Engineer: A lone phenylalanine stands out among the mostly small or basic residues of this site on methylated-DNA--protein-cysteine methyltransferase, a DNA repair protein. The design is an 80-residue minibinder.

The target sequence is: MKNNQKEIIYYGKIEHNNWSMYLAATDNGLCYVGSQDKGLDEIETWTAKKRADAKLIHDEEKINVYKKQLVSYLDGERKEFDLPVDLKGTAFQESVWEALQHIPYGKTVSYMDIAEKIEKPKAVRAVGAAIGANPVMILVPCHRVIAKDGKLIGFRGGIPMKERLLALEQG

The starting binder is: SLKELIFDLEILESSLEYTKNEFKEFKEALKENGIDAEGIIKIIDLIIKFISDQIDFVENVIEFLAKLRRFLRSHGFHNQ

Folding the sequences together gives this model.
């Protein structure tokens, strides 16, 4: 019998210097970073699919610690985060997301580099899908993965957001 | 081992998601270029639905194997 307590997902919103995105966190950490200019329905859809038993609650106070560091990063004043992330996916997805977290600020790698890092060099397409399924953009830096020909693909937040993040990290 | 088989199926699941997304992007490219023939779009939607059903099937197989693995481990078969 499951415990009587449902998982609670707290959400809030960043509105800062033409950045507009929702954030969501559990008691274990940041679990979702929303796409630029997308509404709350993006988090609601994700929650229904990936955290179906969770209750989604608006709580700006709970989100504030994540919001402060993200705003500092978006202003170019922070290069690293010391915030917990609450990632739940398949073991394959989580291995990809773990590899992403090792890409330094201001650096980029290829999709093949990630596939090789997780010792699955034949799974580059699957790696691309896992990168695109990353729920915690920015803190898990999927934007730092670029196709070998330089094309910007596979970013959940869209090409303009990826371009803006990459430009931010170049200074 | 069951652990390795489950991981390989998770790779398959992600590969199917990749293909599904490629068809979604193709559909949007057609619409952006003014190719909005109802018949073509409907066929692409059927393909996306088929791939979605394959993903669901793979997820069900993964769930079954995960339960089997837990059962075997609880009965002393720790290398599964």
């Amino acid at each position: 019998m499951k415990n009587n307590q449902k998982e609670i997902i707290y959400y809030g919103k960043i509105e800062h210097n033409n950045w507009s995105m929702y954030l969501a966190a559990t008691d274990n950490g940041l679990c979702y970073v929303g796409s630029q200019d997308k509404g709350l329905d993006e988090i609601e859809t994700w929650t229904a699919k990936k955290r179906a038993d969770a209750k989604l609650i608006h709580d700006e106070e709970k989100i504030n610690v994540y919001k402060k560091q993200l705003v500092s990063y978006l202003d170019g004043e922070r290069k690293e985060f010391d915030l917990p992330v609450d990632l739940k996916g398949t073991a394959f997805q989580e291995s990809v997301w773990e590899a992403l977290q090792h890409i330094p600020y201001g650096k980029t790698v290829s999709y093949m580099d990630i596939a090789e890092k997780i010792e699955k060099p034949k799974a580059v397409r699957a790696v691309g899908a896992a990168i695109g399924a990353n729920p915690v953009m920015i803190l898990v830096p999927c934007h730092r993965v670029i196709a070998k020909d330089g094309k910007l693909i596979g970013f959940r937040g869209g090409i303009p957001m990826k371009e803006r993040l990459l430009a931010l990290e170049q200074g | 081992s069951l652990k390795e088989l489950i991981f390989d199926l998770e790779i398959l699941e992600s590969s199917l998601e990749y293909t599904k997304n490629e068809f979604k992007e193709f559909k949007e490219a057609l619409k952006e270029n003014g190719i909005d023939a109802e018949g073509i779009i409907k066929i692409i939607d059927l393909i996306i639905k088929f791939i979605s059903d394959q993903i669901d099937f793979v997820e069900n197989v993964i769930e079954f194997l995960a339960k089997l693995r837990r059962f075997l481990r609880s009965h002393g078969f720790h290398n599964q």

How do they meet?

Analyst: The binder's first helix lays Phe7, Glu10, Ile11, Ser14 and Tyr18 against the target's Thr90, Ala91, Phe92, Lys120, Arg125 and Ala126. All structures here, and all verdicts on whether binding strengthens, weakens or holds, are computed rather than measured.

Engineer: The first round puts glutamine in place of the binder's Tyr18, which rests against target Arg125. What happens?

Analyst: The substitution is expected to enhance affinity, so this design becomes the incumbent, the best so far and the basis for further changes. Gln18 keeps the Arg125 contact and hydrogen bonds to the backbone of target Ala129. Elsewhere on the binder, Ser14 gains a hydrogen bond to the backbone of target Ala126, while Thr19 hydrogen bonds to Arg125 and Glu22 forms a salt bridge with it. The slimmer side chain may let the helix settle closer.

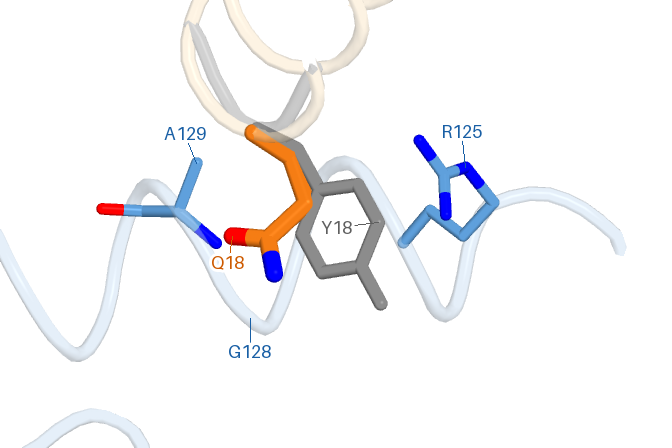
Glutamine in place of Tyr18 near target Arg125, Gly128 and Ala129, with the old side chain gray, the new one orange and target residues blue. Dashes in these pictures mark polar contacts in a single prediction; the description keeps to bonds found in a majority of the models.

Engineer: Binder Glu10 touches target Thr90 and hydrogen bonds to the backbone of Ala91 and Phe92. What about asparagine in its place?

Analyst: That is computed to be strongly unfavorable, and no reliable bound arrangement emerges. Ala91 and Phe92 begin a target helix, where exposed backbone NH groups typically welcome a negative charge. A shorter, neutral amide is probably a poor substitute.

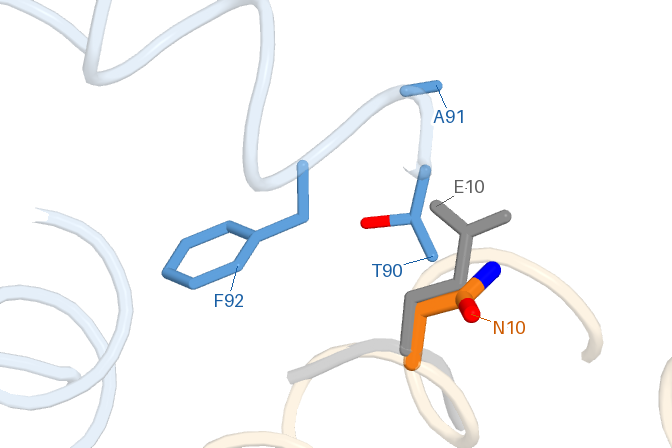
Asparagine in place of Glu10, overlaid on the earlier pose beside target Thr90, Ala91 and Phe92.

Engineer: And tyrosine in place of Glu10, facing that same backbone?

Analyst: It is expected to reduce affinity sharply, leaving the binder's placement uncertain. Tyrosine can hydrogen bond, but its bulky, uncharged ring seems unable to stand in for a carboxylate.

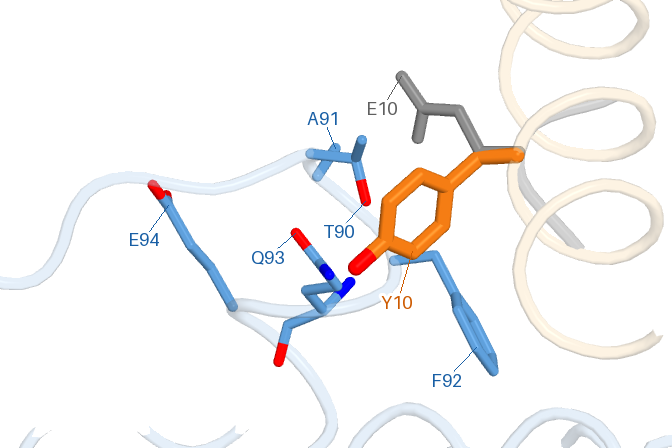
Tyrosine in place of Glu10, overlaid on the earlier pose beside target Thr90 through Glu94.

Engineer: Farther along the helix, how does arginine fare in place of Glu22, the salt bridge partner of target Arg125?

Analyst: The computed effect is very unfavorable, with no dependable model of the complex. Reversing the charge likely turns attraction to Arg125 into repulsion.

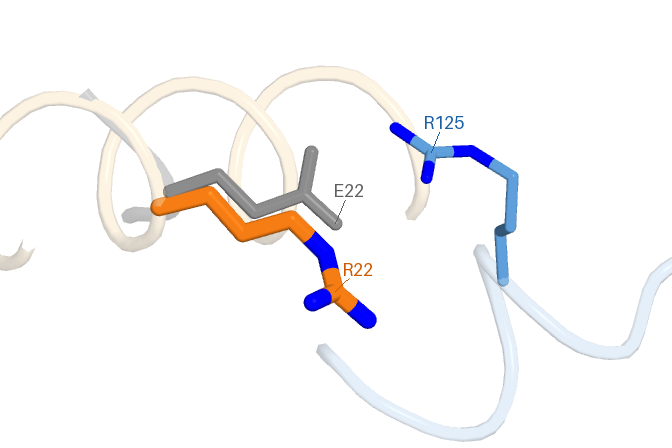
Arginine in place of Glu22, overlaid on the earlier pose beside target Arg125.

Engineer: Suppose lysine goes in place of Glu10, by the backbone of target Ala91 and Phe92.

Analyst: A large reduction in affinity is expected, and the binder has no clear docking position. Lysine's ammonium group cannot accept hydrogen bonds, and its charge presumably opposes the positive end of the target helix.

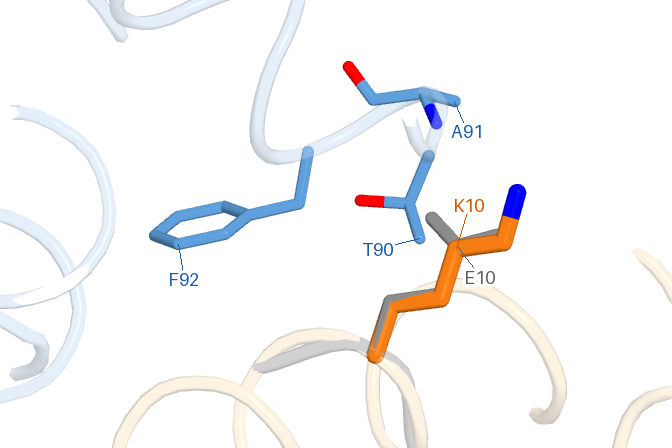
Lysine in place of Glu10, overlaid on the earlier pose beside target Thr90, Ala91 and Phe92.

Engineer: What of glutamine in place of Glu22, opposite target Arg125?

Analyst: It is computed to be highly unfavorable, and the new contacts cannot be read with confidence. Glutamine keeps roughly the size and shape of glutamate, which suggests that the negative charge itself matters.

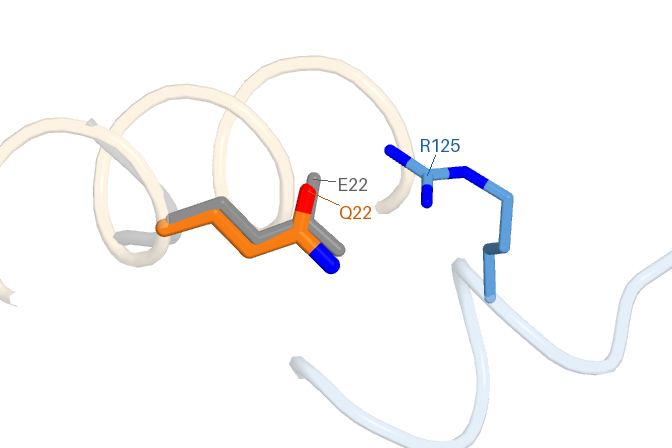
Glutamine in place of Glu22, overlaid on the earlier pose beside target Arg125.

Engineer: Binder Glu17 only grazes target Ala129. What does leucine do in its place?

Analyst: It is expected to reduce affinity greatly, and no trustworthy arrangement results. So faint a contact does not explain the loss. Glu17 might contribute through solvation or longer-range electrostatics.

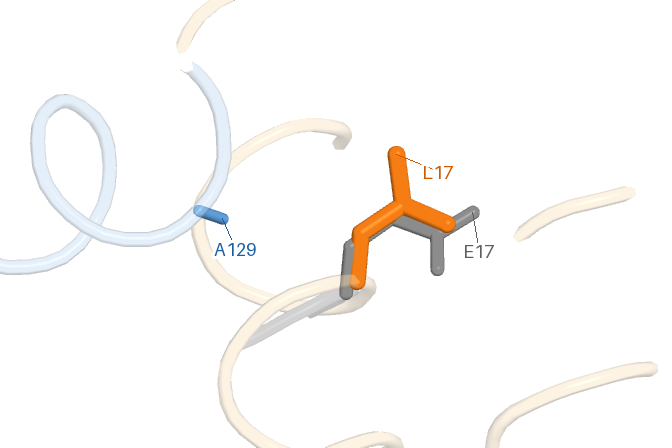
Leucine in place of Glu17, overlaid on the earlier pose beside target Ala129.

Engineer: The next round pairs histidine in place of Asp8 with leucine in place of Glu13. The old residues just brush target Lys120 and Thr90, respectively.

Analyst: Together they are computed to be very unfavorable, with the binding geometry unresolved. Both remove negative charge, perhaps weakening attraction to a site bearing lysine and arginine, but neither can be blamed individually.

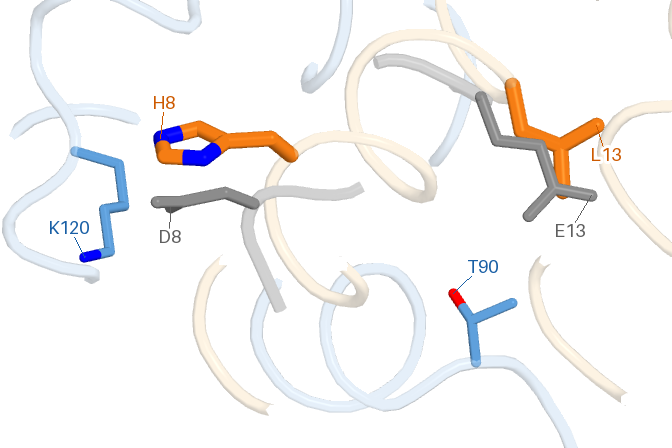
Histidine in place of Asp8 and leucine in place of Glu13, with target Thr90 and Lys120.

Engineer: Binder Ser14 sits against target Phe92 and Ala126, hydrogen bonding to the latter's backbone. What about isoleucine in its place?

Analyst: Expected affinity falls steeply, and the binder cannot be placed reliably. Isoleucine lacks the hydroxyl, and its branched side chain probably crowds a spot where the helices approach closely.

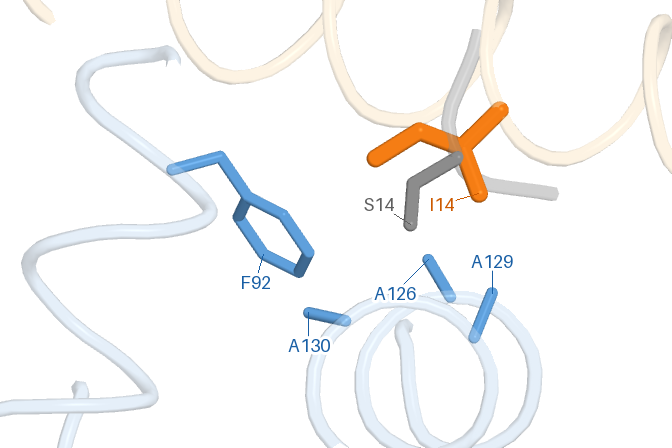
Isoleucine in place of Ser14, with target Phe92, Ala126, Ala129 and Ala130.

Engineer: Now take asparagine in place of Glu10 with lysine in place of Ser15. Glu10 holds the target backbone at Ala91 and Phe92, while Ser15 lightly touches target Arg125 and Ala126.

Analyst: The pair is computed to be strongly unfavorable and yields no convincing complex. Asparagine alone already carries a large predicted penalty, so all we learn about the lysine is that it fails to compensate.

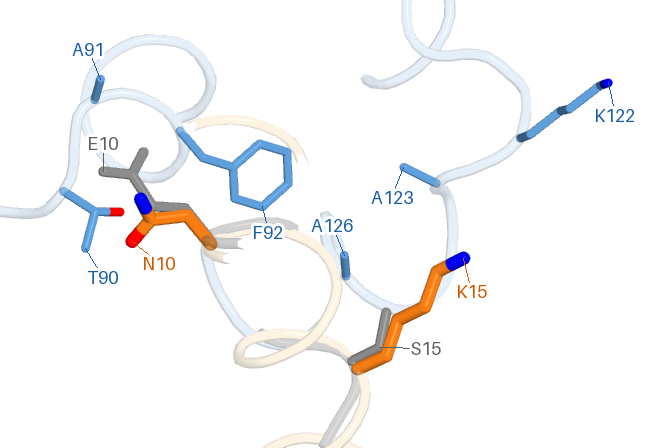
Asparagine in place of Glu10 and lysine in place of Ser15, overlaid on the earlier pose near target Thr90, Phe92, Lys122 and Ala126.

Engineer: How about isoleucine in place of Phe7 with methionine in place of Glu10? Phe7 lies against target Ala91, Phe92 and Lys120, next to the glutamate's backbone bonds.

Analyst: This combination is expected to reduce affinity severely, and its contacts are uncertain. Losing the carboxylate could suffice, judging from earlier rounds, so the value of the aromatic ring remains unknown.

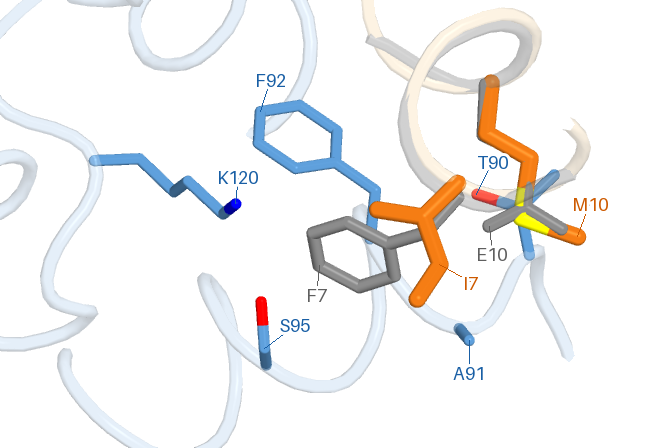
Isoleucine in place of Phe7 and methionine in place of Glu10, overlaid on the earlier pose near target Ala91, Phe92, Ser95 and Lys120.

Engineer: Another round puts aspartate in place of Glu10 and tyrosine in place of Gln18. Both old residues bond to target backbone, Glu10 at Ala91 and Phe92, and Gln18 at Ala129.

Analyst: That is computed to be unfavorable, though less drastically. Asp10 touches target Thr90 and Phe92 and retains the hydrogen bond to Ala91, but not to Phe92. Tyr18 rests on target Arg125 without bonding to Ala129, and the polar links gained by binder Ser14, Thr19 and Glu22 disappear. Undoing the first round could account for the decline. Aspartate appears to do part of glutamate's job, but its own effect is not isolated.

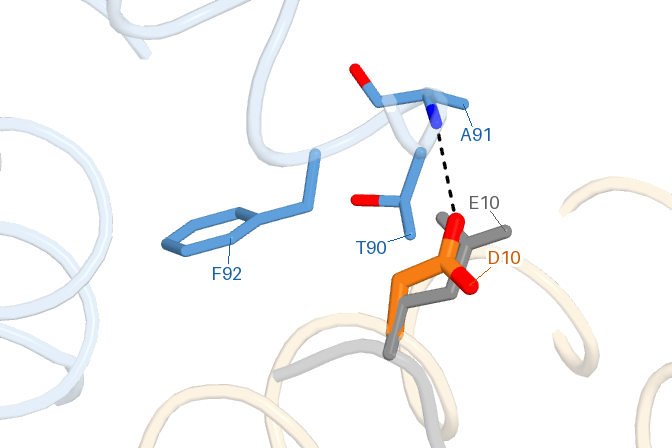
Aspartate in place of Glu10, with target Thr90, Ala91 and Phe92.

Engineer: And leucine in place of Glu22, which pairs with target Arg125?

Analyst: A major loss of affinity is expected, with no well-defined binding mode. Positive, neutral polar and hydrophobic replacements all fare poorly here, pointing to the missing salt bridge as the shared cause.

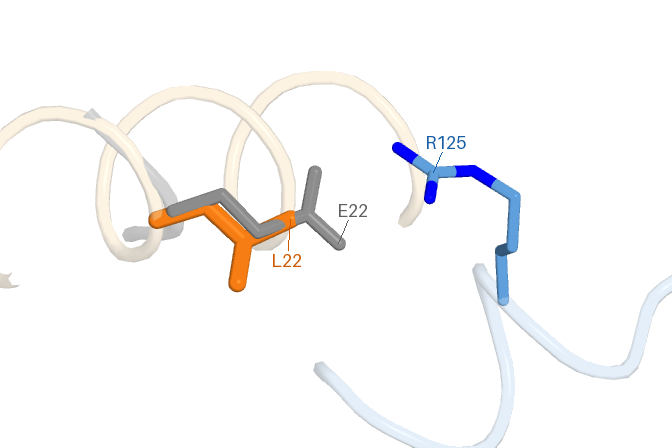
Leucine in place of Glu22, overlaid on the earlier pose beside target Arg125.

Engineer: Next come glutamate in place of Asp8 and alanine in place of Ser15. Asp8 scarcely reaches target Lys120, and Ser15 skims target Arg125 and Ala126.

Analyst: The pair is computed to be favorable, and both join Gln18 in the incumbent. Glu8 forms a salt bridge with Lys120, and Ala15 nestles against Ala126. The longer acid plausibly supplies the needed reach, while alanine suits a small nonpolar neighbor. Both also tend to stabilize helices, and the credit cannot be divided between them.

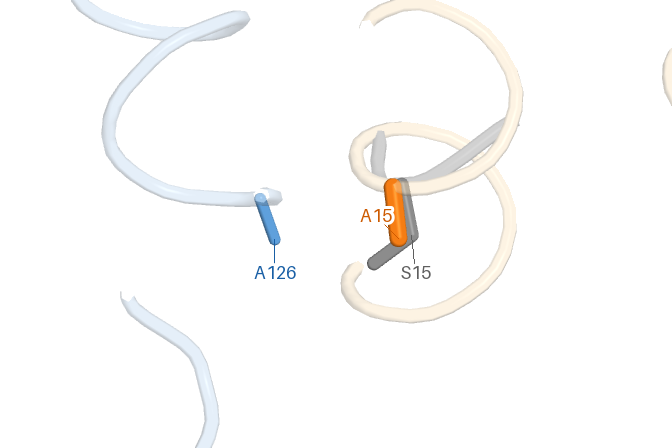
Alanine in place of Ser15, with target Ala126.

Engineer: What about alanine in place of Ser14, which contacts target Phe92 and bonds to the Ala126 backbone?

Analyst: It is expected to reduce affinity greatly. Ala14 still fits against Phe92 and Ala126, but the hydrogen bond is gone, and binder Gln18 no longer leans on target Arg125. Taken with the isoleucine result, this suggests that the hydroxyl helps position the helix and that small size alone is insufficient.

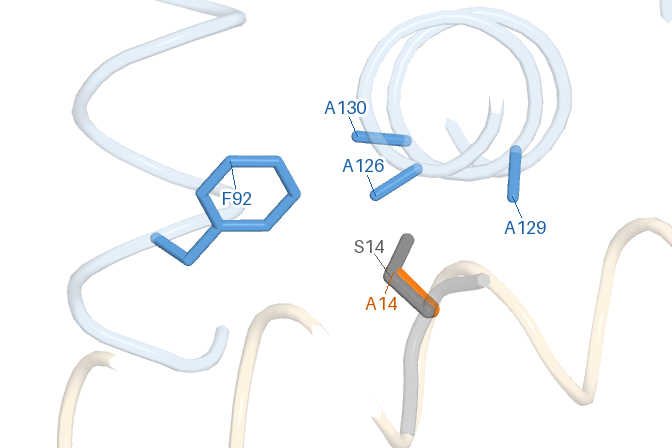
Alanine in place of Ser14, with target Phe92, Ala126, Ala129 and Ala130.

Engineer: Binder Phe23, also on the first helix, makes no consistent contact with the target. What does tyrosine do in its place?

Analyst: That substitution is expected to enhance affinity and enters the incumbent. Tyr23 has no persistent target contact either, so the interface does not explain the gain. An effect on the binder's own fold is possible.

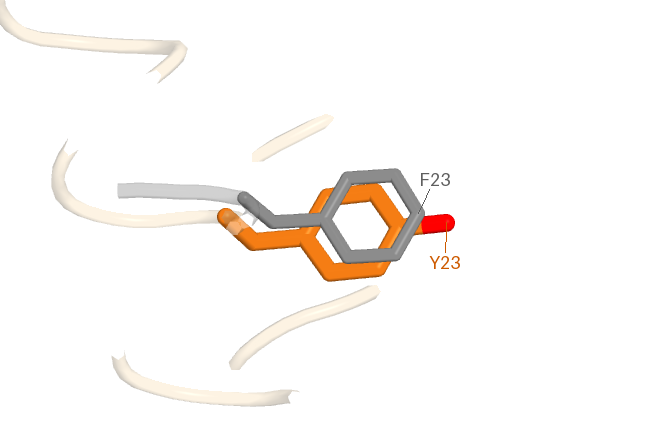
Tyrosine in place of Phe23, with no target residue near enough to draw.

Engineer: Consider lysine in place of Glu10 together with alanine in place of Ser14. The old residues bond to target backbone, Glu10 at Ala91 and Phe92, and Ser14 at Ala126.

Analyst: The result is computed to be strongly unfavorable, with no credible docked structure. Each substitution carries a large predicted cost alone, and together they presumably release both anchoring residues from the target backbone.

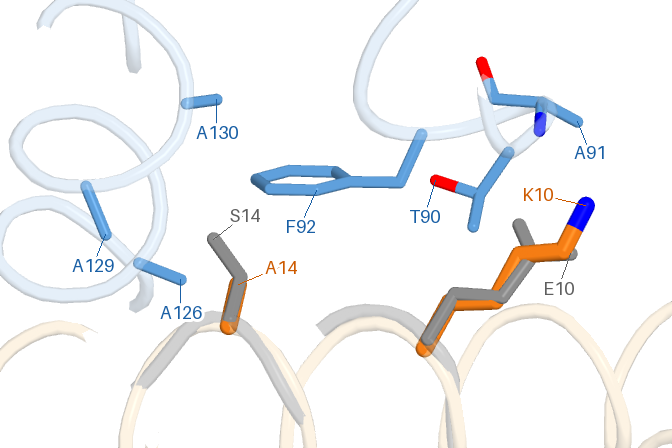
Lysine in place of Glu10 and alanine in place of Ser14, overlaid on the earlier pose near target Ala91, Phe92, Ala126 and Ala129.

Engineer: Which design comes out best overall?

Analyst: It carries glutamate in place of Asp8, alanine in place of Ser15, glutamine in place of Tyr18 and tyrosine in place of Phe23. It is computed to be far more favorable than the start, and its interface is predicted with confidence.

Its sequence is: SLKELIFELEILESALEQTKNEYKEFKEALKENGIDAEGIIKIIDLIIKFISDQIDFVENVIEFLAKLRRFLRSHGFHNQ

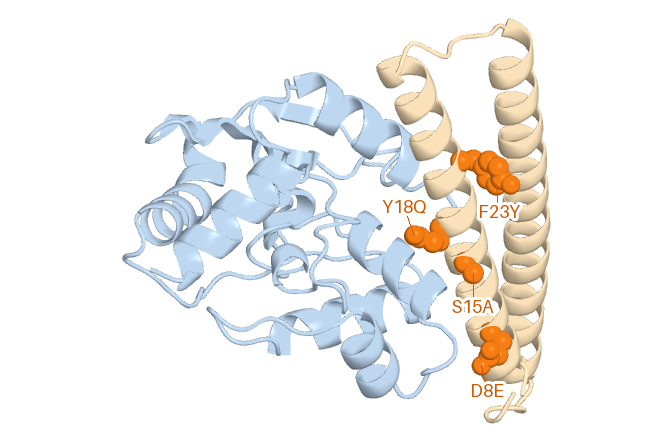
The whole final complex, with the target pale blue, the binder pale orange and side chains that differ from the start as orange spheres.

Engineer: So what does this target want from a binder?

Analyst: The predictions favor a helix that combines nonpolar packing with well-placed polar anchors. Binder Phe7 and Ile11 cover target Phe92 and Lys120, though neither is varied alone. Hydrogen bonds to the target backbone call for a carboxylate at binder position 10, with glutamate the best supported, a small hydroxyl at 14, and glutamine rather than tyrosine at 18. Target Arg125 is best met by binder Glu22, with Thr19 alongside. Glu8 and Ala15 are favored as a pair, meeting target Lys120 and Ala126, and binder Tyr23 is favored for unclear reasons.

The predictions argue against neutral or positive residues at binder positions 10 and 22, and against nonpolar ones at 14. They also advise care in replacing acids at the edge of the interface, such as binder Glu17, even when their contacts look negligible.